Mutating a minibinder against RraB

The site on ribonuclease E inhibitor RraB, from a Betaproteobacteria bacterium, posed a mixed chemical problem. A binder had to cover aromatic and aliphatic side chains while satisfying the backbone groups, hydroxyls and charges among them. All structures and binding effects here were computed, not measured, and may be mistaken.

Target: MGLSDLFSGQPKRFVSQKAFEKNLGRQMALTPQTLQQLRTYNVTPEKRRKLEFFFYTNTVEKAAALAEELKNKNYDVEHRPSVSNAKVQIITGWTAEIAMSDNTVLDWTREMCTLGFAHDCDFDGWGTNAE

Starting binder: EPNVIPYYSINEDGEIEVIQPNPTPARQREIVAELVKILMEKKGIKDEEIIQKYIKKFIELLDKGIPLEEIIELIEKYLN

The two are predicted to dock like this:
Amino acid sequence: MGLSDLFSGQPKRFVSQKAFEKNLGRQMALTPQTLQQLRTYNVTPEKRRKLEFFFYTNTVEKAAALAEELKNKNYDVEHRPSVSNAKVQIITGWTAEIAMSDNTVLDWTREMCTLGFAHDCDFDGWGTNAE
Amino acid sequence: EPNVIPYYSINEDGEIEVIQPNPTPARQREIVAELVKILMEKKGIKDEEIIQKYIKKFIELLDKGIPLEEIIELIEKYLN
Repeated sequence: MGLSDLFSGQPKRFVSQKAFEKNLGRQMALTPQTLQQLRTYNVTPEKRRKLEFFFYTNTVEKAAALAEELKNKNYDVEHRPSVSNAKVQIITGWTAEIAMSDNTVLDWTREMCTLGFAHDCDFDGWGTNAE
Repeated sequence: EPNVIPYYSINEDGEIEVIQPNPTPARQREIVAELVKILMEKKGIKDEEIIQKYIKKFIELLDKGIPLEEIIELIEKYLN
């Protein structure tokens, strides 16, 4: 007998508080490493680039809500079912050009983790074009 | 040539445009799934059950620890 039978009709939590805290710590630790690797592609701190971002969640409604808030913040964003798992939604898009300094991207990463968690969406990282 | 694990964002023409070093396992699975689907659809294979079967096979290689760039090479070799 599974507890899931007792909770039918309500969407399950996708990101617990503990999972959010662990992910925030991980993303903040990884961001300087990611930027250091991008330096080998001549992405120096003063260069300005658009970042592609990725979130996941477990319902279309949560994905749409996060996407709408990101659009209101002037991000270019879409949401769609994951190709690898149709029961998961991906929210993905692009920032405006931002400076590629450690401080700017760290502040942005924290903001993305926090905003995602507010919508029960898991921030799964970012990328950018190399020059 | 870069010595990091490149992330691939595949555009509508099948070209690599975005680098995301050190992608998470979930991100790696999505990269594999998107590449497989794009290449199979280019070959005229549009049956979603068949596409998902191939996606599952390549994702199993990731789960066994085969590096993402090696899996991308296999996909390009067998599905281009």

The 80-residue binder, the first incumbent, set its second strand beside target W126 to T128 and its first helix against target F54 and the S82 to S84 loop.

Mutant 1. T to G at position 24 increased predicted affinity. In this binder loop, threonine had packed against and hydrogen-bonded to target D124; glycine bonded to it backbone to backbone. Binder A26 gained a backbone bond to the same aspartate, and binder P21 reached target W126. Removing the side chain probably let the main chains approach. The mutant became the incumbent.

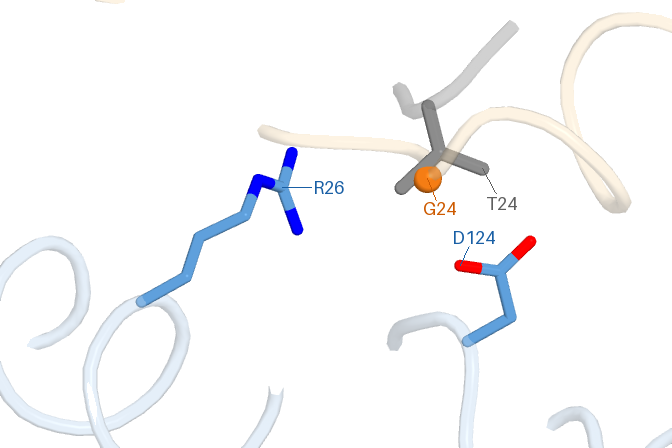
T to G at binder position 24 near target R26 and D124, with the old side chain gray, the new orange and target residues blue. In every panel, a dashed line is a polar contact in that particular model; the text counts only contacts that most of the models share.

Mutant 2. E to D at position 30, in the first helix, was strongly disfavored by the calculation, and no reliable pose emerged. The glutamate had hydrogen-bonded to target S82 and S84 and to the backbone of V83 and S84. Aspartate kept the charge but was one methylene shorter, so reach probably mattered.

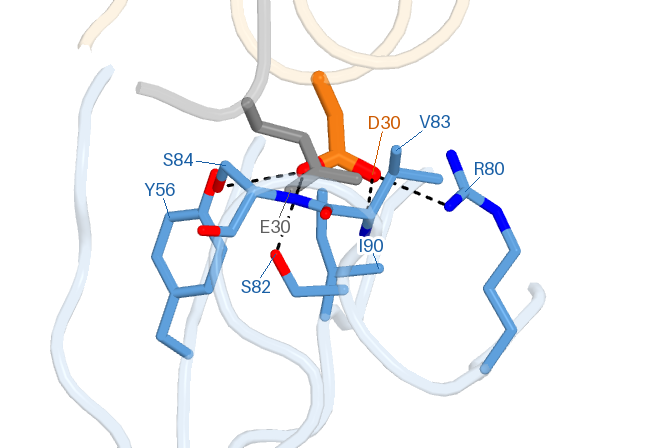
E to D at binder position 30, with target Y56, R80, S82, V83 and S84.

Mutant 3. P to K at position 21 with A to V at position 26 ranked far worse, leaving the binding mode uncertain. The strand proline had rested on target T34, L38 and W126, and the helical alanine on Y56. Either a charge on a largely nonpolar patch or branching in the helix could have been responsible.

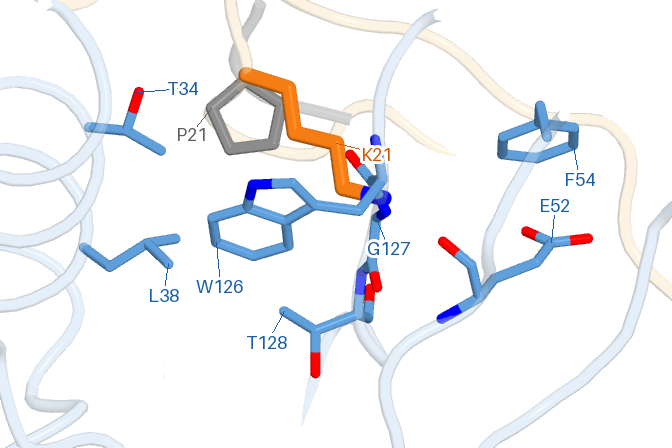
P to K at binder position 21, laid onto the earlier pose, with target T34, L38 and W126.

Mutant 4. E to N at position 1 with P to I at position 23 ranked better and became the incumbent. Position 1 made no lasting contact either way. The loop proline had only grazed target R26 and D124, whereas isoleucine packed against F54. Binder N22 traded contacts with target L30 and T34 for hydrogen bonds to Q27 and the W126 backbone. Covering an aromatic ring plausibly helped, although neither mutation was tested alone.

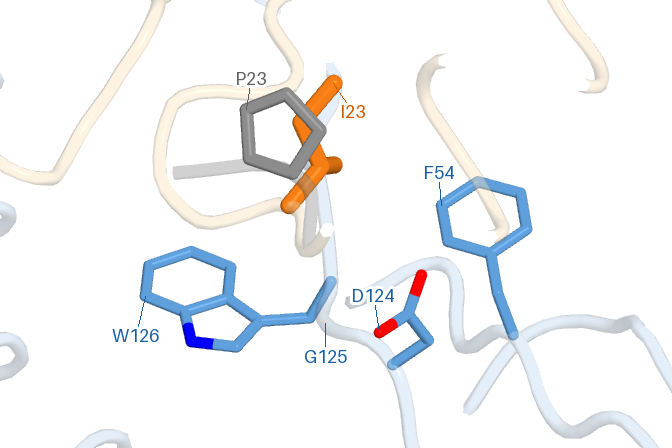
P to I at binder position 23, with target F54, D124, G125 and W126.

Mutant 5. A to E at position 26 left predicted affinity about the same. Glutamate kept alanine's contacts with target Y56 and D124 and added one with D122, but brought its charge near both aspartates. Extra packing and repulsion may have cancelled. The incumbent stayed.

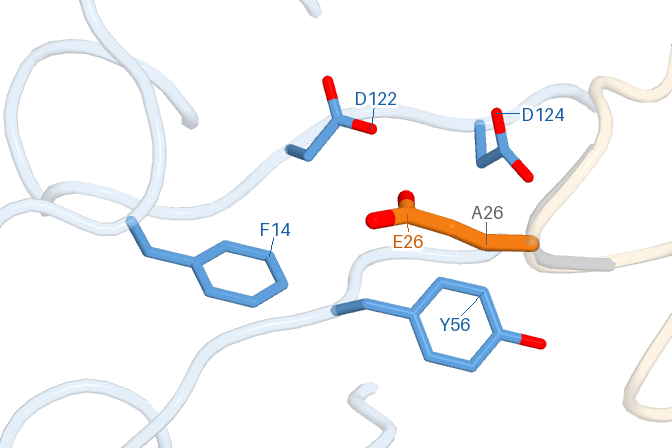
A to E at binder position 26, with target Y56, D122 and D124.

Mutant 6. I to L at position 19, P to L at 21, A to R at 26 and R to N at 27 sharply decreased predicted affinity. The pose shifted. Binder L19 lacked the backbone bond to target T128, and L21 left T34 and W126. Binder R26 and N27 met target F54 and Y56, respectively, but lost the backbone bonds to D124. No single cause could be separated out.

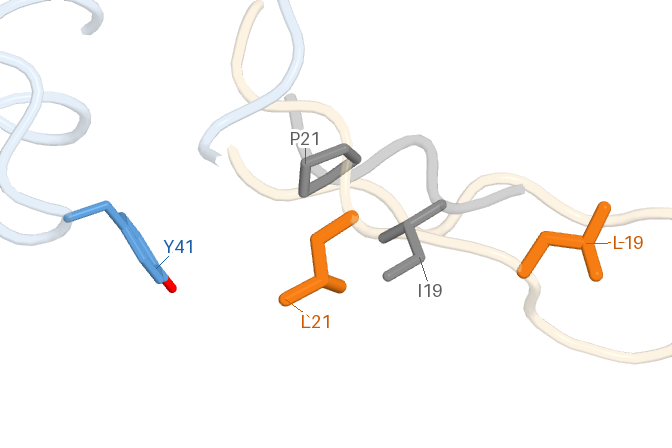
P to L at binder position 21 and I to L at 19 near target Y41, with the old binder laid onto the new pose.

Mutant 7. V to Y at position 4, E to Q at 17, I to P at 19 and I to V at 59 ranked far worse. Binder Y4 and V59 lost marginal contacts, while Q17 gained a hydrogen bond to target Y41. P19 no longer paired with target T128. Proline has no backbone NH to donate, making it a plausible but unproven culprit.

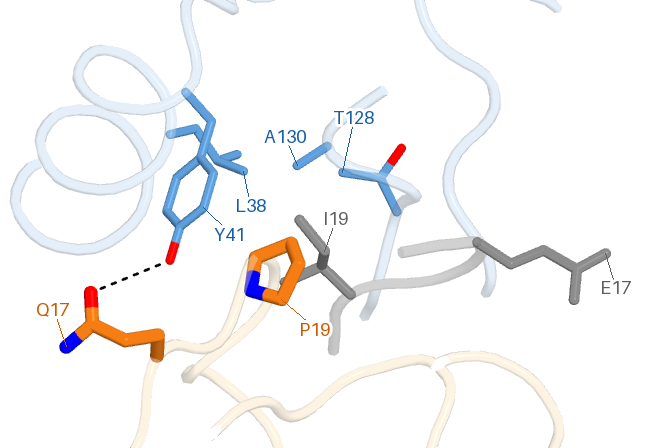
I to P at binder position 19 and E to Q at 17, with target Y41, T128 and A130.

Mutant 8. The calculation heavily disfavored E to D at position 17, R to K at 27, E to K at 30 and E to Q at 34, and found no convincing pose. Binder E17 had been peripheral, but R27 had covered target F54 and E34 had formed a salt bridge with R80. Lysine at 30 could not accept the target loop's hydrogen bonds, which may have compounded any losses at 27 and 34.

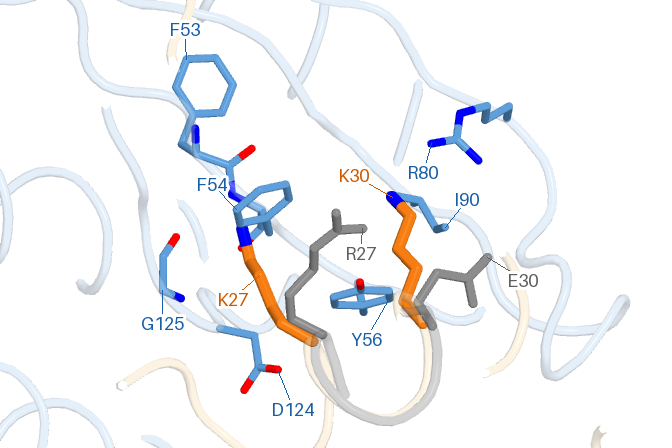
E to K at binder position 30 and R to K at 27, laid onto the earlier pose, with target F54, Y56, R80 and D124.

Mutant 9. Predicted affinity fell steeply with I to L at position 19, N to E at 22, I to L at 23 and G to N at 65. The binder docked differently, with none of these residues in sustained contact. Binder positions 19, 22 and 23 had held target T128, W126 and F54, respectively; position 65 had been free. The contacts did not reveal what triggered the move.

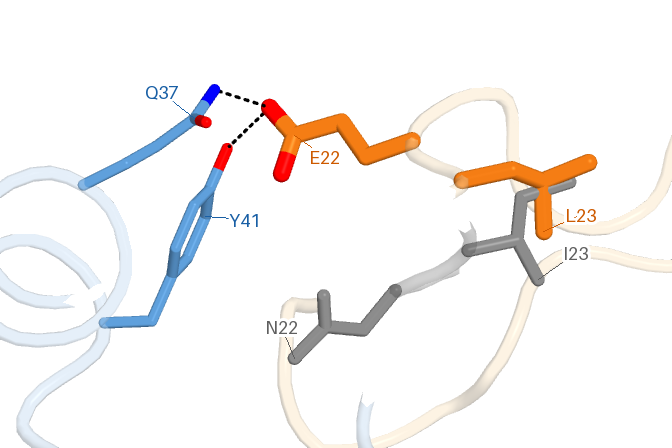
N to E at binder position 22 and I to L at 23 near target Q37 and Y41, with the old binder laid onto the new pose.

Mutant 10. A to M at position 26, R to D at 27, E to P at 30 and Q to G at 52 ranked much worse, without a dependable pose. Binder E30 and Q52 had both hydrogen-bonded to the target V83 backbone, which the new side chains could not do. Proline may also have distorted the helix, and binder D27 risked repelling target D124.

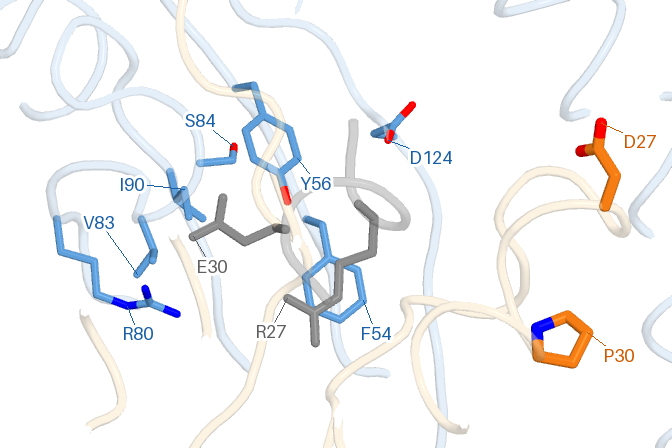
E to P at binder position 30 and R to D at 27, laid onto the earlier pose, with target F54, V83, S84 and D124.

Mutant 11. Q to K at position 20 with P to V at 21 greatly decreased predicted affinity. The glutamine had lain on target F54 and G127, but lysine went to Y41. Valine left target T34 and contacted W126 to T128, and binder I19 lost its backbone bond to T128. The strand appeared to have slipped out of register.

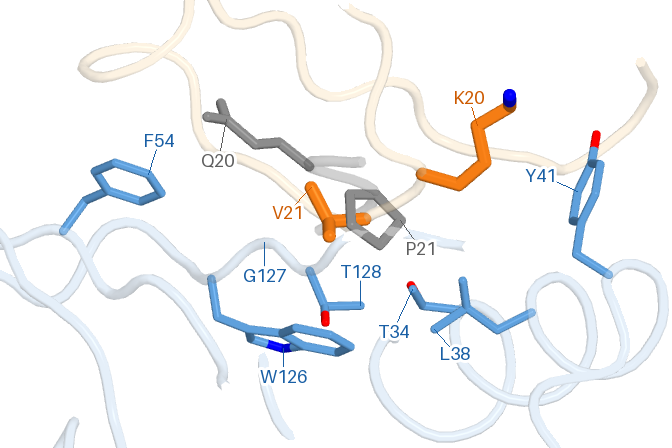
P to V at binder position 21 and Q to K at 20, with target T34, Y41, F54 and W126.

Mutant 12. R to Y at position 27 was strongly disfavored. Tyrosine still touched target F54 but gave up arginine's packing and backbone bond with D124. Binder I19 also lost target T128 and A130. A long, flexible cation probably suited this mixed aromatic and acidic surface better than a rigid ring.

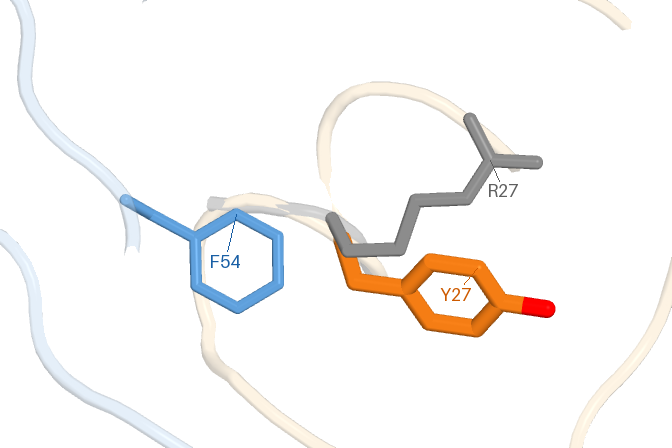
R to Y at binder position 27 near target F54, with the old binder laid onto the new pose.

Mutant 13. E to R at position 17, V to F at 18, Q to M at 20 and P to E at 21 ranked far worse. Binder R17 and F18 made little or no contact. M20 faced target Q37, L38 and Y41 and took over the T128 backbone bond from I19, suggesting a register shift. Binder E21 landed on target F54, near the like charge of E52.

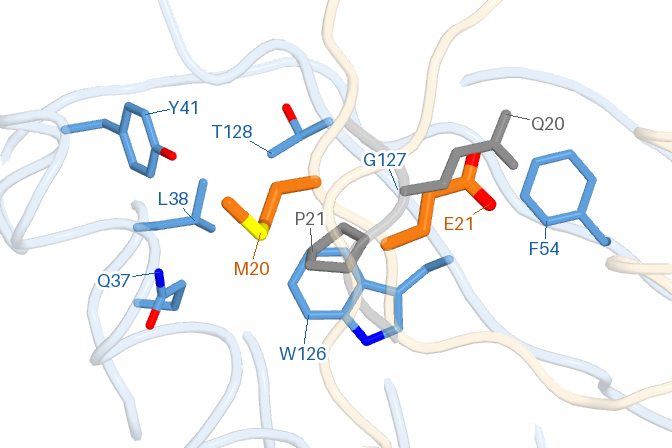
Q to M at binder position 20 and P to E at 21, with target Q37, L38, Y41, F54 and T128.

Mutant 14. I to L at position 19, P to V at 21, P to I at 25 and A to E at 26 were favored by the calculation, giving a new incumbent. Binder L19 kept the target T128 bond and added packing on Y41. V21 covered target T34, L38 and W126 and bonded to the W126 backbone, a role binder N22 relinquished. Binder I25, like the proline, only brushed target D124, and E26 retained Y56. Valine's backbone NH may have improved strand pairing, but L19 and V21 had each appeared in poorly ranked mutants, so any benefit seemed to depend on context.

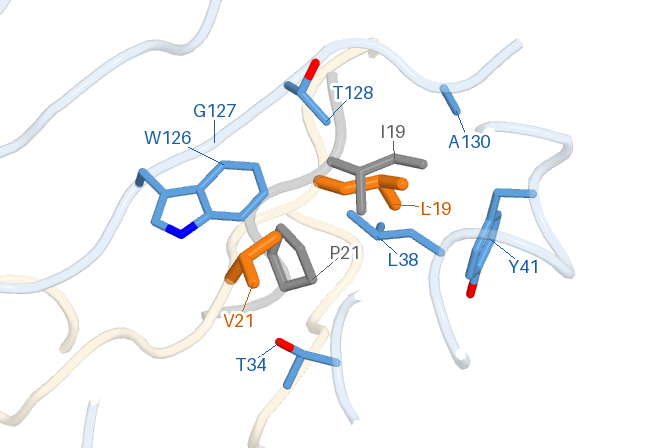
I to L at binder position 19 and P to V at 21, with target T34, L38, Y41, W126 and T128.

Mutant 15. Q to K at position 20, this time alone, caused a large decrease in predicted affinity. Lysine abandoned target F54 for L38 and Y41, and binder L19 lost both Y41 and its T128 bond. Echoing mutant 11, this suggested that glutamine helped hold the strand in register.

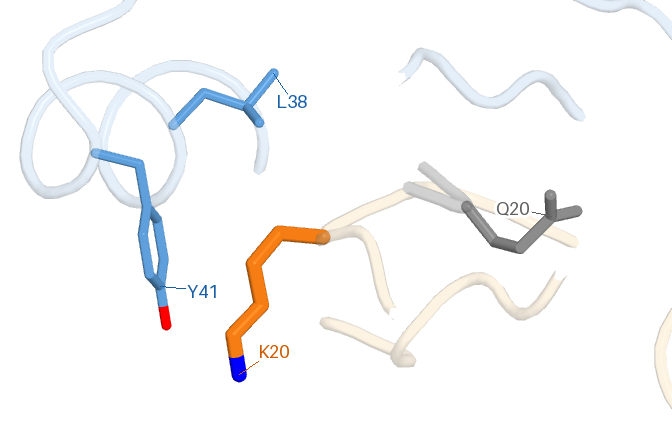
Q to K at binder position 20 near target L38 and Y41, with the old binder laid onto the new pose.

Mutant 16. A to T at position 33 ranked far worse. Both helical residues packed against target V83 and S84, so local contacts did not explain the drop. Farther away, binder N22 lost target T31 and T34, and G24 lost its backbone pairing with D124. The branched side chain may have nudged the helix.

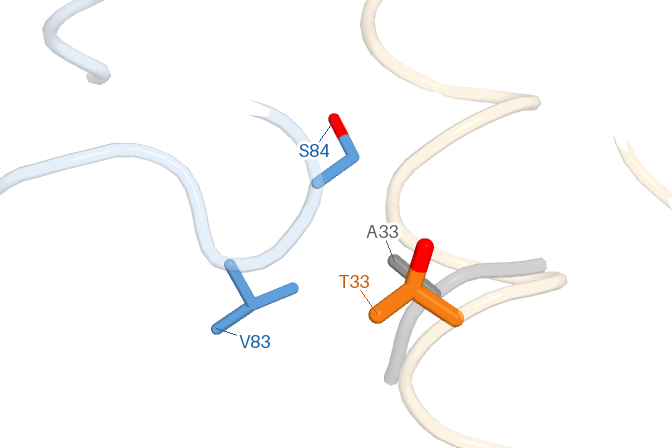
A to T at binder position 33, with target V83 and S84.

The best design was mutant 14, which also carried the mutations of mutants 1 and 4. It ranked far better than the start, with a confidently predicted interface.

Final binder: NPNVIPYYSINEDGEIEVLQVNIGIERQREIVAELVKILMEKKGIKDEEIIQKYIKKFIELLDKGIPLEEIIELIEKYLN

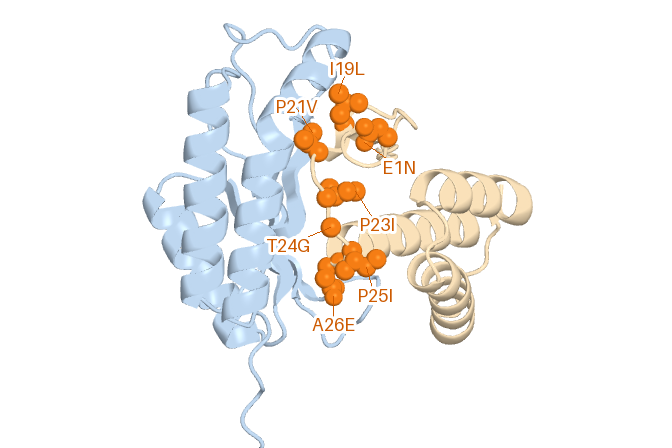
The final complex, with the target pale blue, the binder pale orange and side chains that differ from the start as orange spheres.

Overall, the predictions favored a binder strand paired with the backbone of target W126 and T128. The best design placed aliphatic side chains at binder positions 19 and 21, over target Y41, T34, L38 and W126, although these were never tested singly. Between them, glutamine was favored at 20, against target F54, followed by glycine at 24 to approach D124.

In the binder helix, the predictions favored arginine at 27 beside target F54 and D124, glutamate at 30 to reach the S82 to S84 loop, and small alanine at 33. Position 26 accepted alanine or glutamate. They argued against lysine at 20, tyrosine at 27, aspartate at 30, threonine at 33 and combinations that broke the pairing of binder position 19 with target T128.